# Substitutions in a nanobody against a DUF7352 domain-containing protein

Target, a bacterial DUF7352 domain-containing protein: MKKTIWKYAVLIQDTQKIEMPKGAKLLTVQVQRGIAFIWAMVNPMNTEVERIIKMVGTGHDLSEQIMGDYIGTFQINNEWGGLVFHVFDGGEK

Starting nanobody, numbered sequentially: DVQLVESGGGLVQPGGSLRLSCAASESDFYIYTMAWYRQGPGEQRELVAVINSAGNASYADSVKGRFTISRDNAKNMVYLLMSNLRPEDTAVYYCNRGRNGPWGQGTQVTVSS

Structure prediction before any mutation:
């Protein structure tokens, strides 16, 4: 079996590119030790491609935006209380 | 393009061990998936092992259980620990961040009694 589950650190920003094996299935997002990660089911022997990851905060205006499939929501606690981000799969480049 | 320099190859008896090293010159090395490839005489280059930025690793079936890929992001190094070596592991070993070159000179591993 060539499929497995890997995790990828993500930055908190509107859009980013993460190299992943082609055809990865994004599963969920969670925080571990203050770092947000996306878990993906991958075939590790597949060619690496850029995957677009999009994030928005709660209450942000999404008019006219195409976000892609929803992956999950995570929370970071800091001096502001809790910051909440919603993560979307922007597809392969 | 990034420069990758392989080292640590040599002549070893069957059943022996070697540790290959790959030094990278790129300052943002830590965000890339890295891989070891090998090419035996008259053969196509084949993927041996891959490790992503989080340290998740995968191996070709032919080396699973015998080889271990690792990385040290502070030193911009990737390693391949090869154990229980066999004559069919004889090849030039290359590290690369992609699968489409450019390729360095590699490091020769020869397993012979």
């Amino acid at each position: 079996m060539k499929k497995t589950i890997w995790k990828y650190a993500v930055l908190i920003q509107d859009t980013q590119k993460i190299e992943m094996p082609k055809g990865a299935k994004l599963l969920t997002v969670q925080v571990q030790r203050g770092i947000a990660f996306i878990w993906a089911m991958v075939n590790p022997m597949n060619t690496e491609v850029e995957r677009i990851i999009k994030m928005v905060g709660t209450g942000h205006d999404l008019s006219e935006q195409i976000m892609g499939d929803y992956i999950g929501t995570f929370q970071i606690n800091n001096e502001w209380g809790g910051l909440v981000f919603h993560v979307f799969d922007g597809g392969e480049k | 393009d990034v420069q990758l320099v392989e080292s640590g190859g040599g002549l070893v008896q069957p059943g022996g061990s070697l540790r290959l090293s790959c030094a990278a010159s790129e300052s943002d090395f830590y965000i890339y998936t890295m891989a070891w490839y090998r090419q035996g005489p008259g053969e196509q280059r084949e993927l041996v092992a891959v490790i992503n930025s989080a340290g998740n690793a995968s191996y070709a079936d032919s080396v699973k259980g015998r080889f271990t890929i690792s990385r040290d992001n502070a030193k911009n190094m990737v390693y391949l620990l090869m154990s229980n070596l066999r004559p069919e592991d004889t090849a030039v070993y290359y590290c690369n961040r992609g699968r489409n070159g450019p390729w360095g000179q590699g490091t020769q591993v020869t397993v012979s009694s």

All structures and changes in binding described here are computed predictions, not laboratory measurements.

## Round 1

Y32H+M34R alters CDR1 of the starting nanobody, which has no reliable placement on the target. The modelled interface improves, and the variant becomes the running best. H32 hydrogen-bonds to and rests against target E19, while R34 makes no lasting contact. Histidine may supply a polar anchor, although the two effects are not separated.

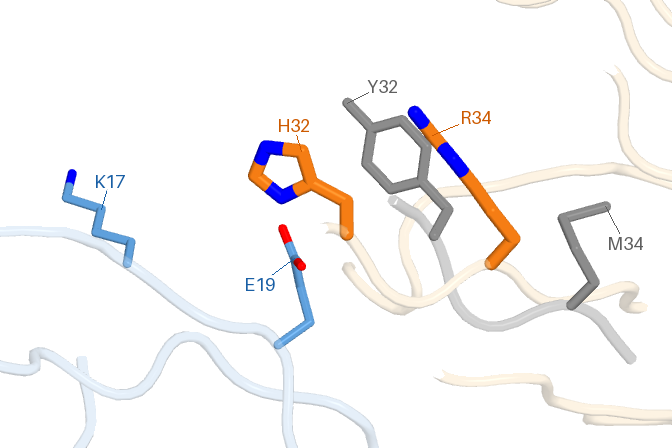
Y32H+M34R, with old side chains in gray, new ones in orange, and target K17 and E19 in blue. Throughout, dashed lines are the polar contacts of just the one model drawn; the text follows the consensus of the predictions, so the two can differ.

## Round 2

I31N+N56V replaces I31, which lies against target L11, and CDR2 residue N56, which contacts target W6 and hydrogen-bonds to the K7 backbone. The pair is predicted to be very harmful. No dependable binding mode remains, perhaps because asparagine suits a leucine neighbour poorly and valine's side chain cannot hydrogen-bond.

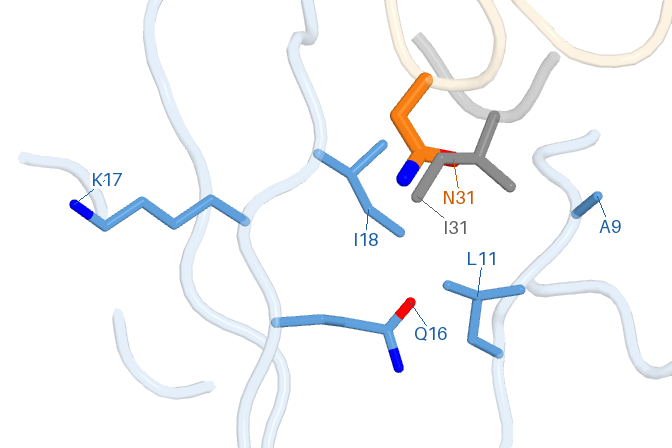
I31N with target A9, L11 and I18.

## Round 3

T33N+S53I changes two hydroxyl-bearing residues: T33 packs and hydrogen-bonds with target E19, and S53 bonds to the target A9 backbone. The modelled interaction gets much weaker. The nanobody's placement becomes uncertain, and the larger side chains may fit poorly so near the target backbone.

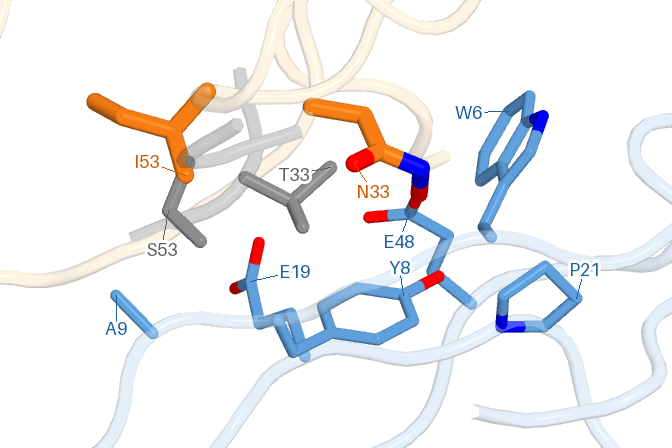
T33N+S53I with target Y8, A9, E19 and E48.

## Round 4

In N52G+G98N, the original N52 sits against target W6 and Y8 and bonds to the K7 backbone, while G98 in CDR3 grazes target E48 and V49. The modelled interface deteriorates. No clear docking survives, plausibly because glycine lacks the amide that fitted beside the aromatic rings.

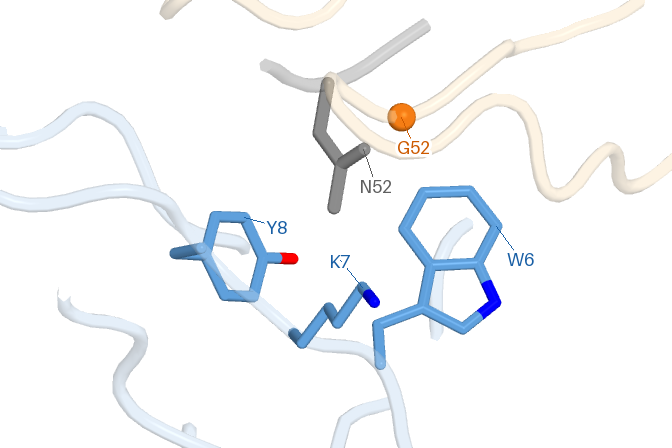
N52G with target W6, K7 and Y8.

## Round 5

I31L+G98R reshapes the side chain touching target L11 and adds one near target E48 and V49. The combination is predicted to be harmful. R98 contacts target E48 and bonds to the M45 and N46 backbones, and binder T33 also reaches E48. However, L31 has no stable partner, binder Y30 leaves target L11, and T33 loses its bonds to target E19. The CDR1 losses appear to outweigh the gains.

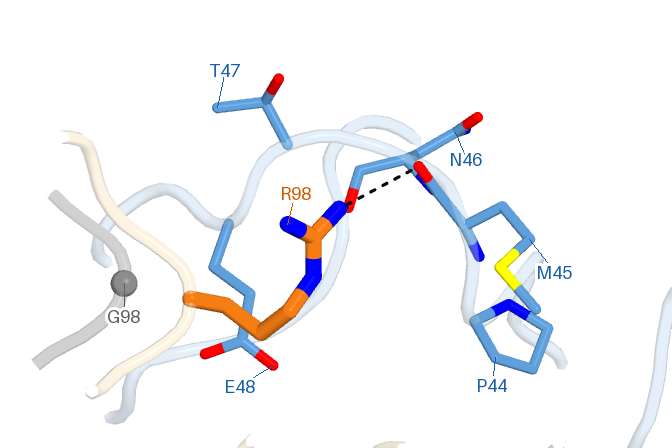
G98R with target M45, N46 and E48.

## Round 6

S53T+S58F replaces the serine bonded to the target A9 backbone and the one lying on target W6 and P44. The modelled interaction gets weaker. F58 additionally reaches target K2 and M45, and binder D61 forms a salt bridge with K2. Yet T53 only brushes target Y8 and A9, and CDR1 loses target L11 and a bond to the E19 backbone. The added bulk may displace these anchors.

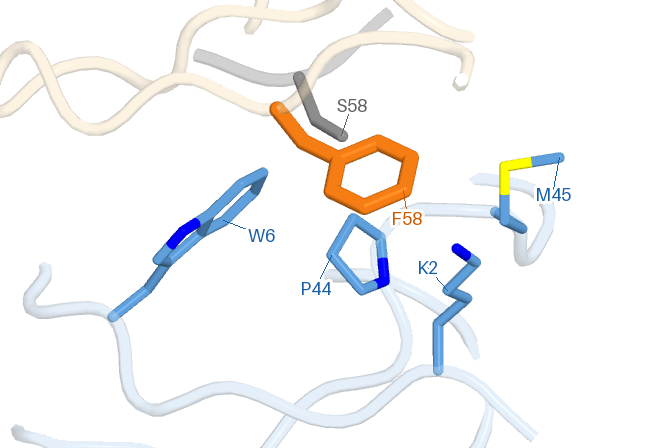
S58F with target K2, W6, P44 and M45.

## Round 7

T33R+N56V exchanges the threonine bonded to target E19 and the asparagine engaging target W6 and K7. The modelled interface deteriorates sharply. The complex has no well-defined arrangement. Arginine may be too long despite the nearby glutamates, or the missing N56 amide may suffice.

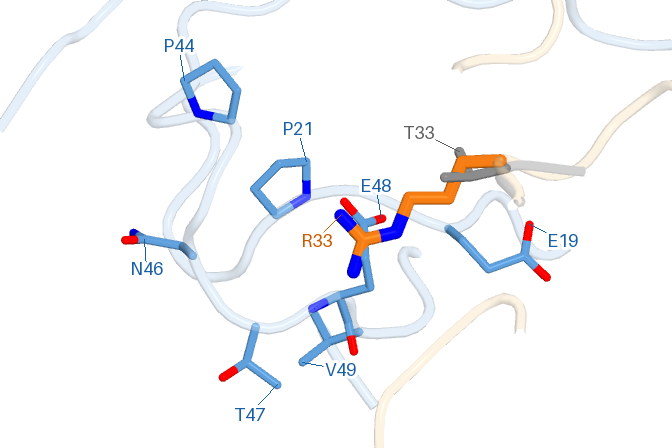
T33R laid onto the earlier design's pose, with target E19, P21 and E48.

## Round 8

I31V+Y59G trims the residue touching target L11 and removes a ring that only skims target M45. The pair is predicted to be harmless but brings no clear gain, so the running best stands. V31 contacts target A9 and L11, and G59 still skims M45. Valine seems to preserve the hydrophobic contact, and the ring appears dispensable.

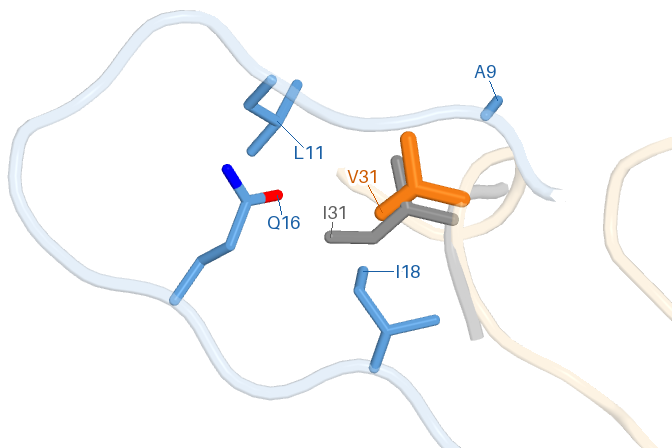
I31V with target A9 and L11.

## Round 9

A54W+N56V enlarges A54, which rests on target K7, and removes the amide beside target W6 and the K7 backbone. A much weaker modelled interaction results. The nanobody has no settled position. Tryptophan may crowd the strand, but every variant containing N56V has fared very poorly, so A54W cannot be singled out.

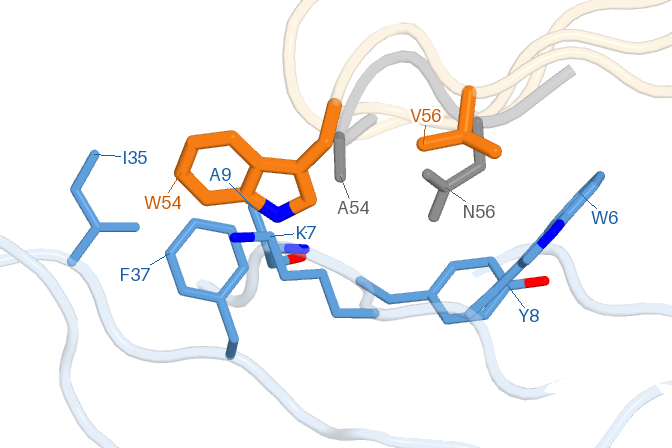
A54W+N56V laid onto the earlier design's pose, with target W6, K7 and Y8.

## Round 10

S58A+G98K changes the serine on target W6 and P44 and the glycine near target E48 and V49. The pair is predicted to be helpful and joins the running best. A58 keeps both contacts, suggesting that the hydroxyl is unnecessary. K98 lies along target E48 and takes over a salt bridge to target E50 from binder R99, which now touches target T47. A flexible cation plausibly suits this acidic strand, although arginine, paired with I31L, brought no net benefit.

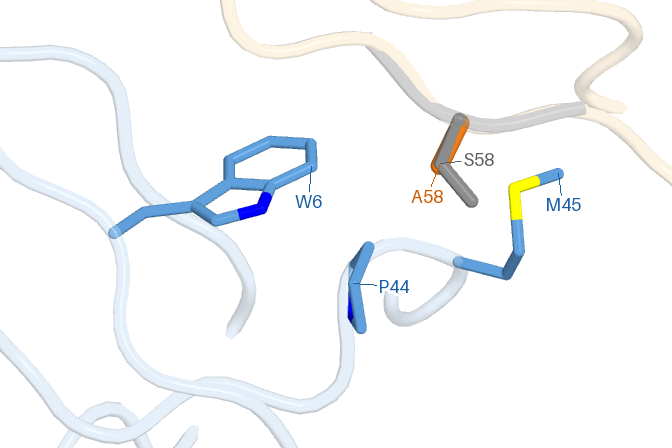
S58A with target W6, P44 and M45.

## Round 11

H32R+T33K puts cations in place of two residues that hydrogen-bond to target E19. The modelled interface deteriorates severely. No reliable docking remains, suggesting that opposite charge cannot replace the geometry of shorter side chains.

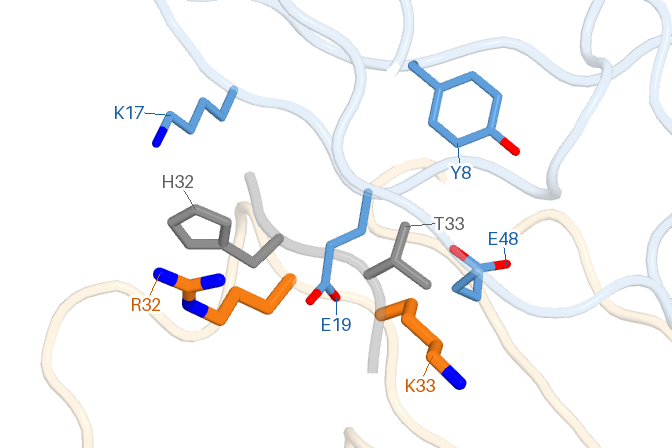
H32R+T33K with target K17, E19 and E48.

## Round 12

F29D+S53P replaces F29, which has no persistent target contact, and S53, bonded to the target A9 backbone. The modelled interaction gets stronger, and both substitutions are kept. Neither new residue holds a steady contact, but the nanobody shifts. Binder T33 bonds to target E48 and gives up the E19 backbone, while K98 bonds to the target P44 and N46 backbones. Binder I31 leaves target L11, and A58 leaves target W6. The benefit seems indirect, possibly through loop shape.

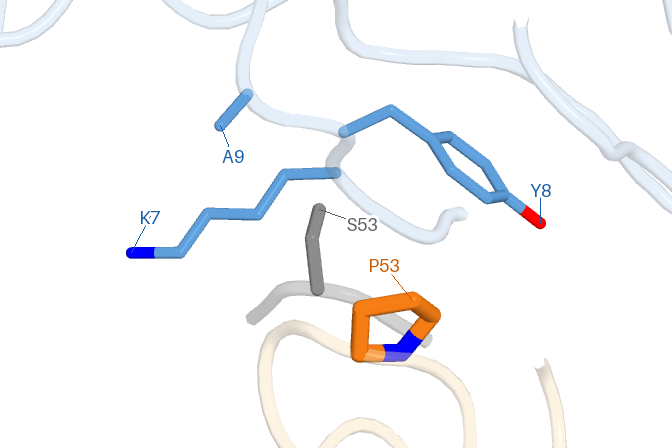
S53P with target K7, Y8 and A9.

## Round 13

A54G+N56G removes the methyl on target K7 and the amide engaging target W6 and the K7 backbone. This is predicted to be very harmful. The binding mode becomes ill-defined, probably because the glycines surrender contacts and loosen CDR2.

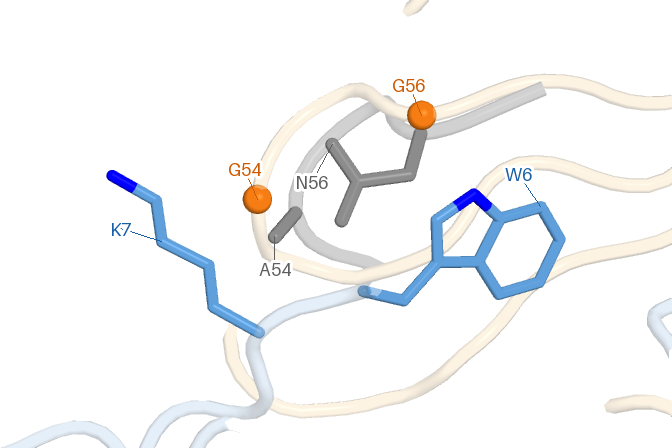
A54G+N56G with target W6 and K7.

## Round 14

T33L+A57R alters T33, now bonded to and packed against target E48, and A57, which grazes target W6. The modelled interaction gets far weaker. L33 touches W6 and E48 without a hydrogen bond, R57 adds no contact, and binder N52 loses target Y8. A nonpolar group likely serves the carboxylate less well than a hydroxyl.

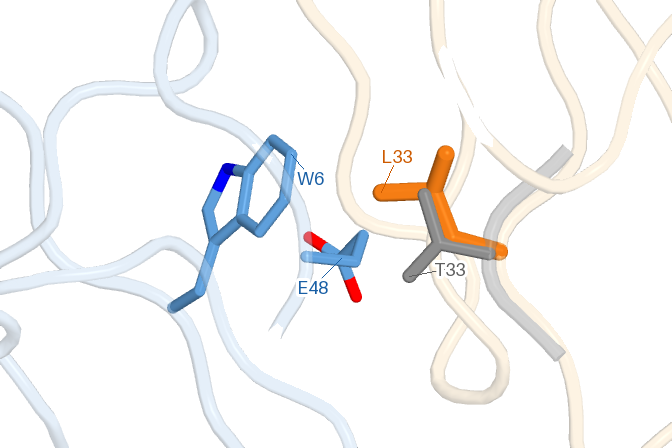
T33L with target W6 and E48.

## Round 15

A57G+G101N changes A57, in marginal contact with target W6, and G101, which has no steady partner. The modelled interface improves greatly, giving a new running best. Neither position gains contacts. Binder R99 now lies against target E48, and K98 loses its bonds to the target P44 and N46 backbones. These changes do not explain so large a gain.

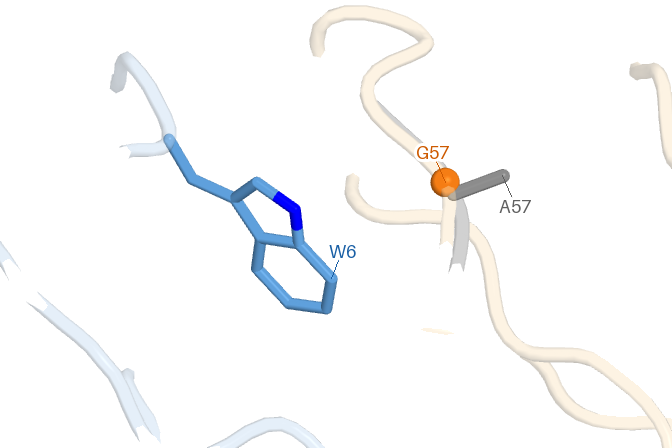
A57G with target W6.

## Round 16

H32Y+K98G restores two starting residues. H32 bonds to target E19, while K98 bonds to the target M45 backbone and both packs and pairs backbones with target E48. The reversion is predicted to be very harmful. Y32 touches E19 without bonding, G98 keeps only the backbone pairing, and binder V50 loses target M1. The missing side-chain hydrogen bonds are a likely cause.

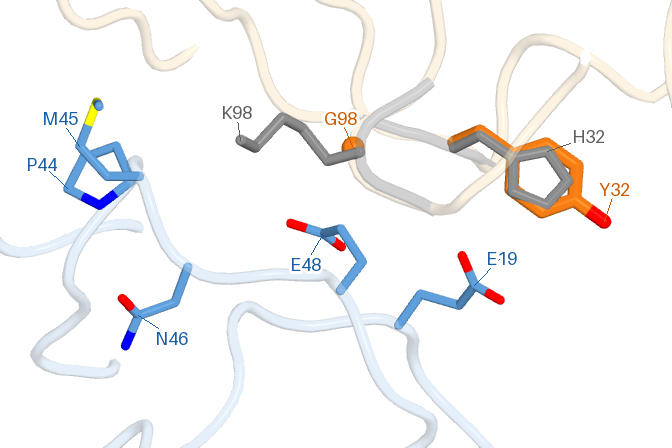
H32Y+K98G with target E19, M45 and E48.

## Round 17

I31N+P53R replaces residues that only brush target E19 and Y8, respectively. The modelled interface deteriorates markedly. N31 meets target I18, and R53 finds no lasting partner. Despite some new contacts elsewhere, binder L47 and V50 leave target M1, and binder K64 approaches target K2. Lost hydrophobic packing and charge repulsion may both contribute.

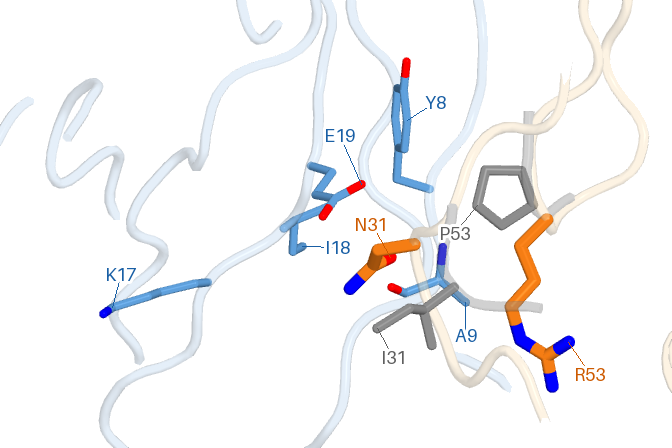
I31N+P53R with target Y8, I18 and E19.

## Round 18

N56T+R99K changes the asparagine on target W6 and K7 and the arginine that contacts target E48 and forms a salt bridge with E19. The modelled interaction becomes much weaker. K99 retains the arginine's contacts, whereas T56 keeps W6 but loses the K7 backbone bond. That loss is the likelier cause, although a cost from lysine is not excluded.

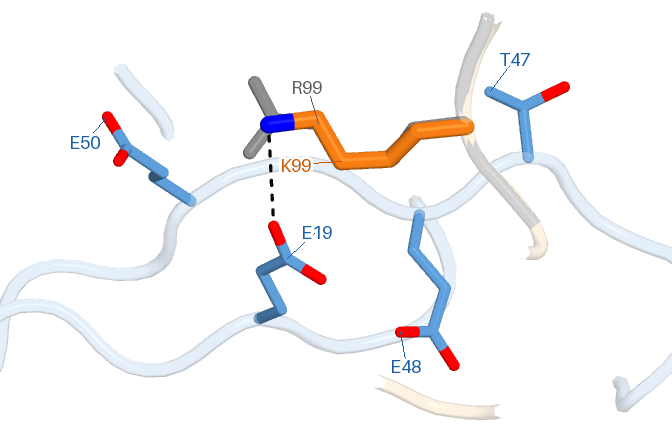
R99K with target E19 and E48.

## Round 19

N56D+K98Y replaces the amide engaging target W6 and K7 and the lysine bonded to the target M45 and E48 backbones. The pair is predicted to be strongly harmful. D56 preserves the asparagine's contacts. Y98 rests on E48 with neither bond, and binder R99 loses packing with target E19. The ring may disturb CDR3, though the new charge at position 56 could also matter.

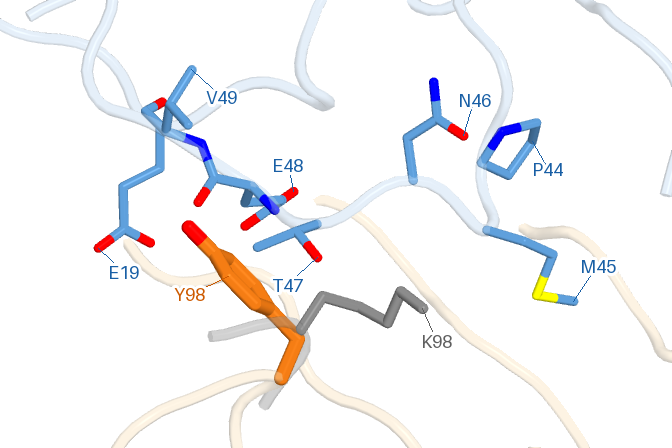
K98Y with target E19, M45 and E48.

## The best design and what the predictions favor

The best design comes from round 15 and carries F29D+Y32H+M34R+S53P+A57G+S58A+G98K+G101N. Its interface is confidently modelled, and its predicted interaction is far stronger than at the start.

Final sequence: DVQLVESGGGLVQPGGSLRLSCAASESDDYIHTRAWYRQGPGEQRELVAVINPAGNGAYADSVKGRFTISRDNAKNMVYLLMSNLRPEDTAVYYCNRKRNNPWGQGTQVTVSS

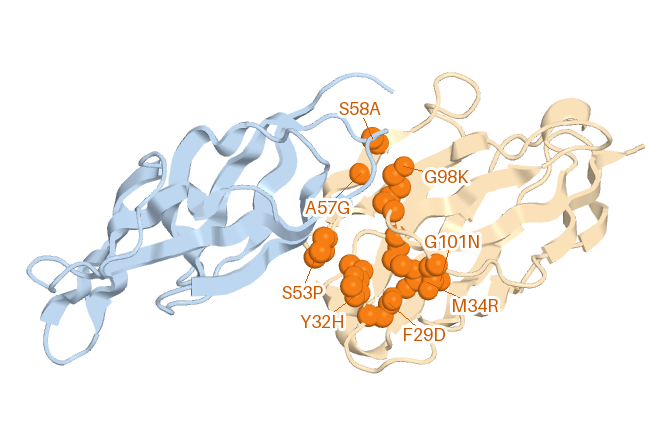
The final complex, with the target in pale blue, the binder in pale orange and side chains that differ from the start as orange spheres.

Along the target's W6–Y8 strand, the predictions favor asparagines at binder positions 52 and 56, which lie against aromatic rings while bonding to the K7 backbone. Compact neighbours accompany them: P53, G57, A54 on target K7 and A58 on target P44. Hydrophobic binder residues L47 and V50 cover target M1 and reach M45 and W6, respectively.

At target E19 and E48, the predictions favor compact hydrogen-bonding residues in CDR1 and long cations in CDR3. Binder H32 bonds to E19 and T33 to E48, while K98 engages E48 and the target M45 backbone, and R99 forms a salt bridge with E19.

They disfavor long cations at binder positions 32 and 33, replacing T33, removing the amides at 52 or 56, adding bulk to CDR2, and exchanging K98 for glycine or tyrosine. Because every round pairs two substitutions, these single-position preferences remain inferences.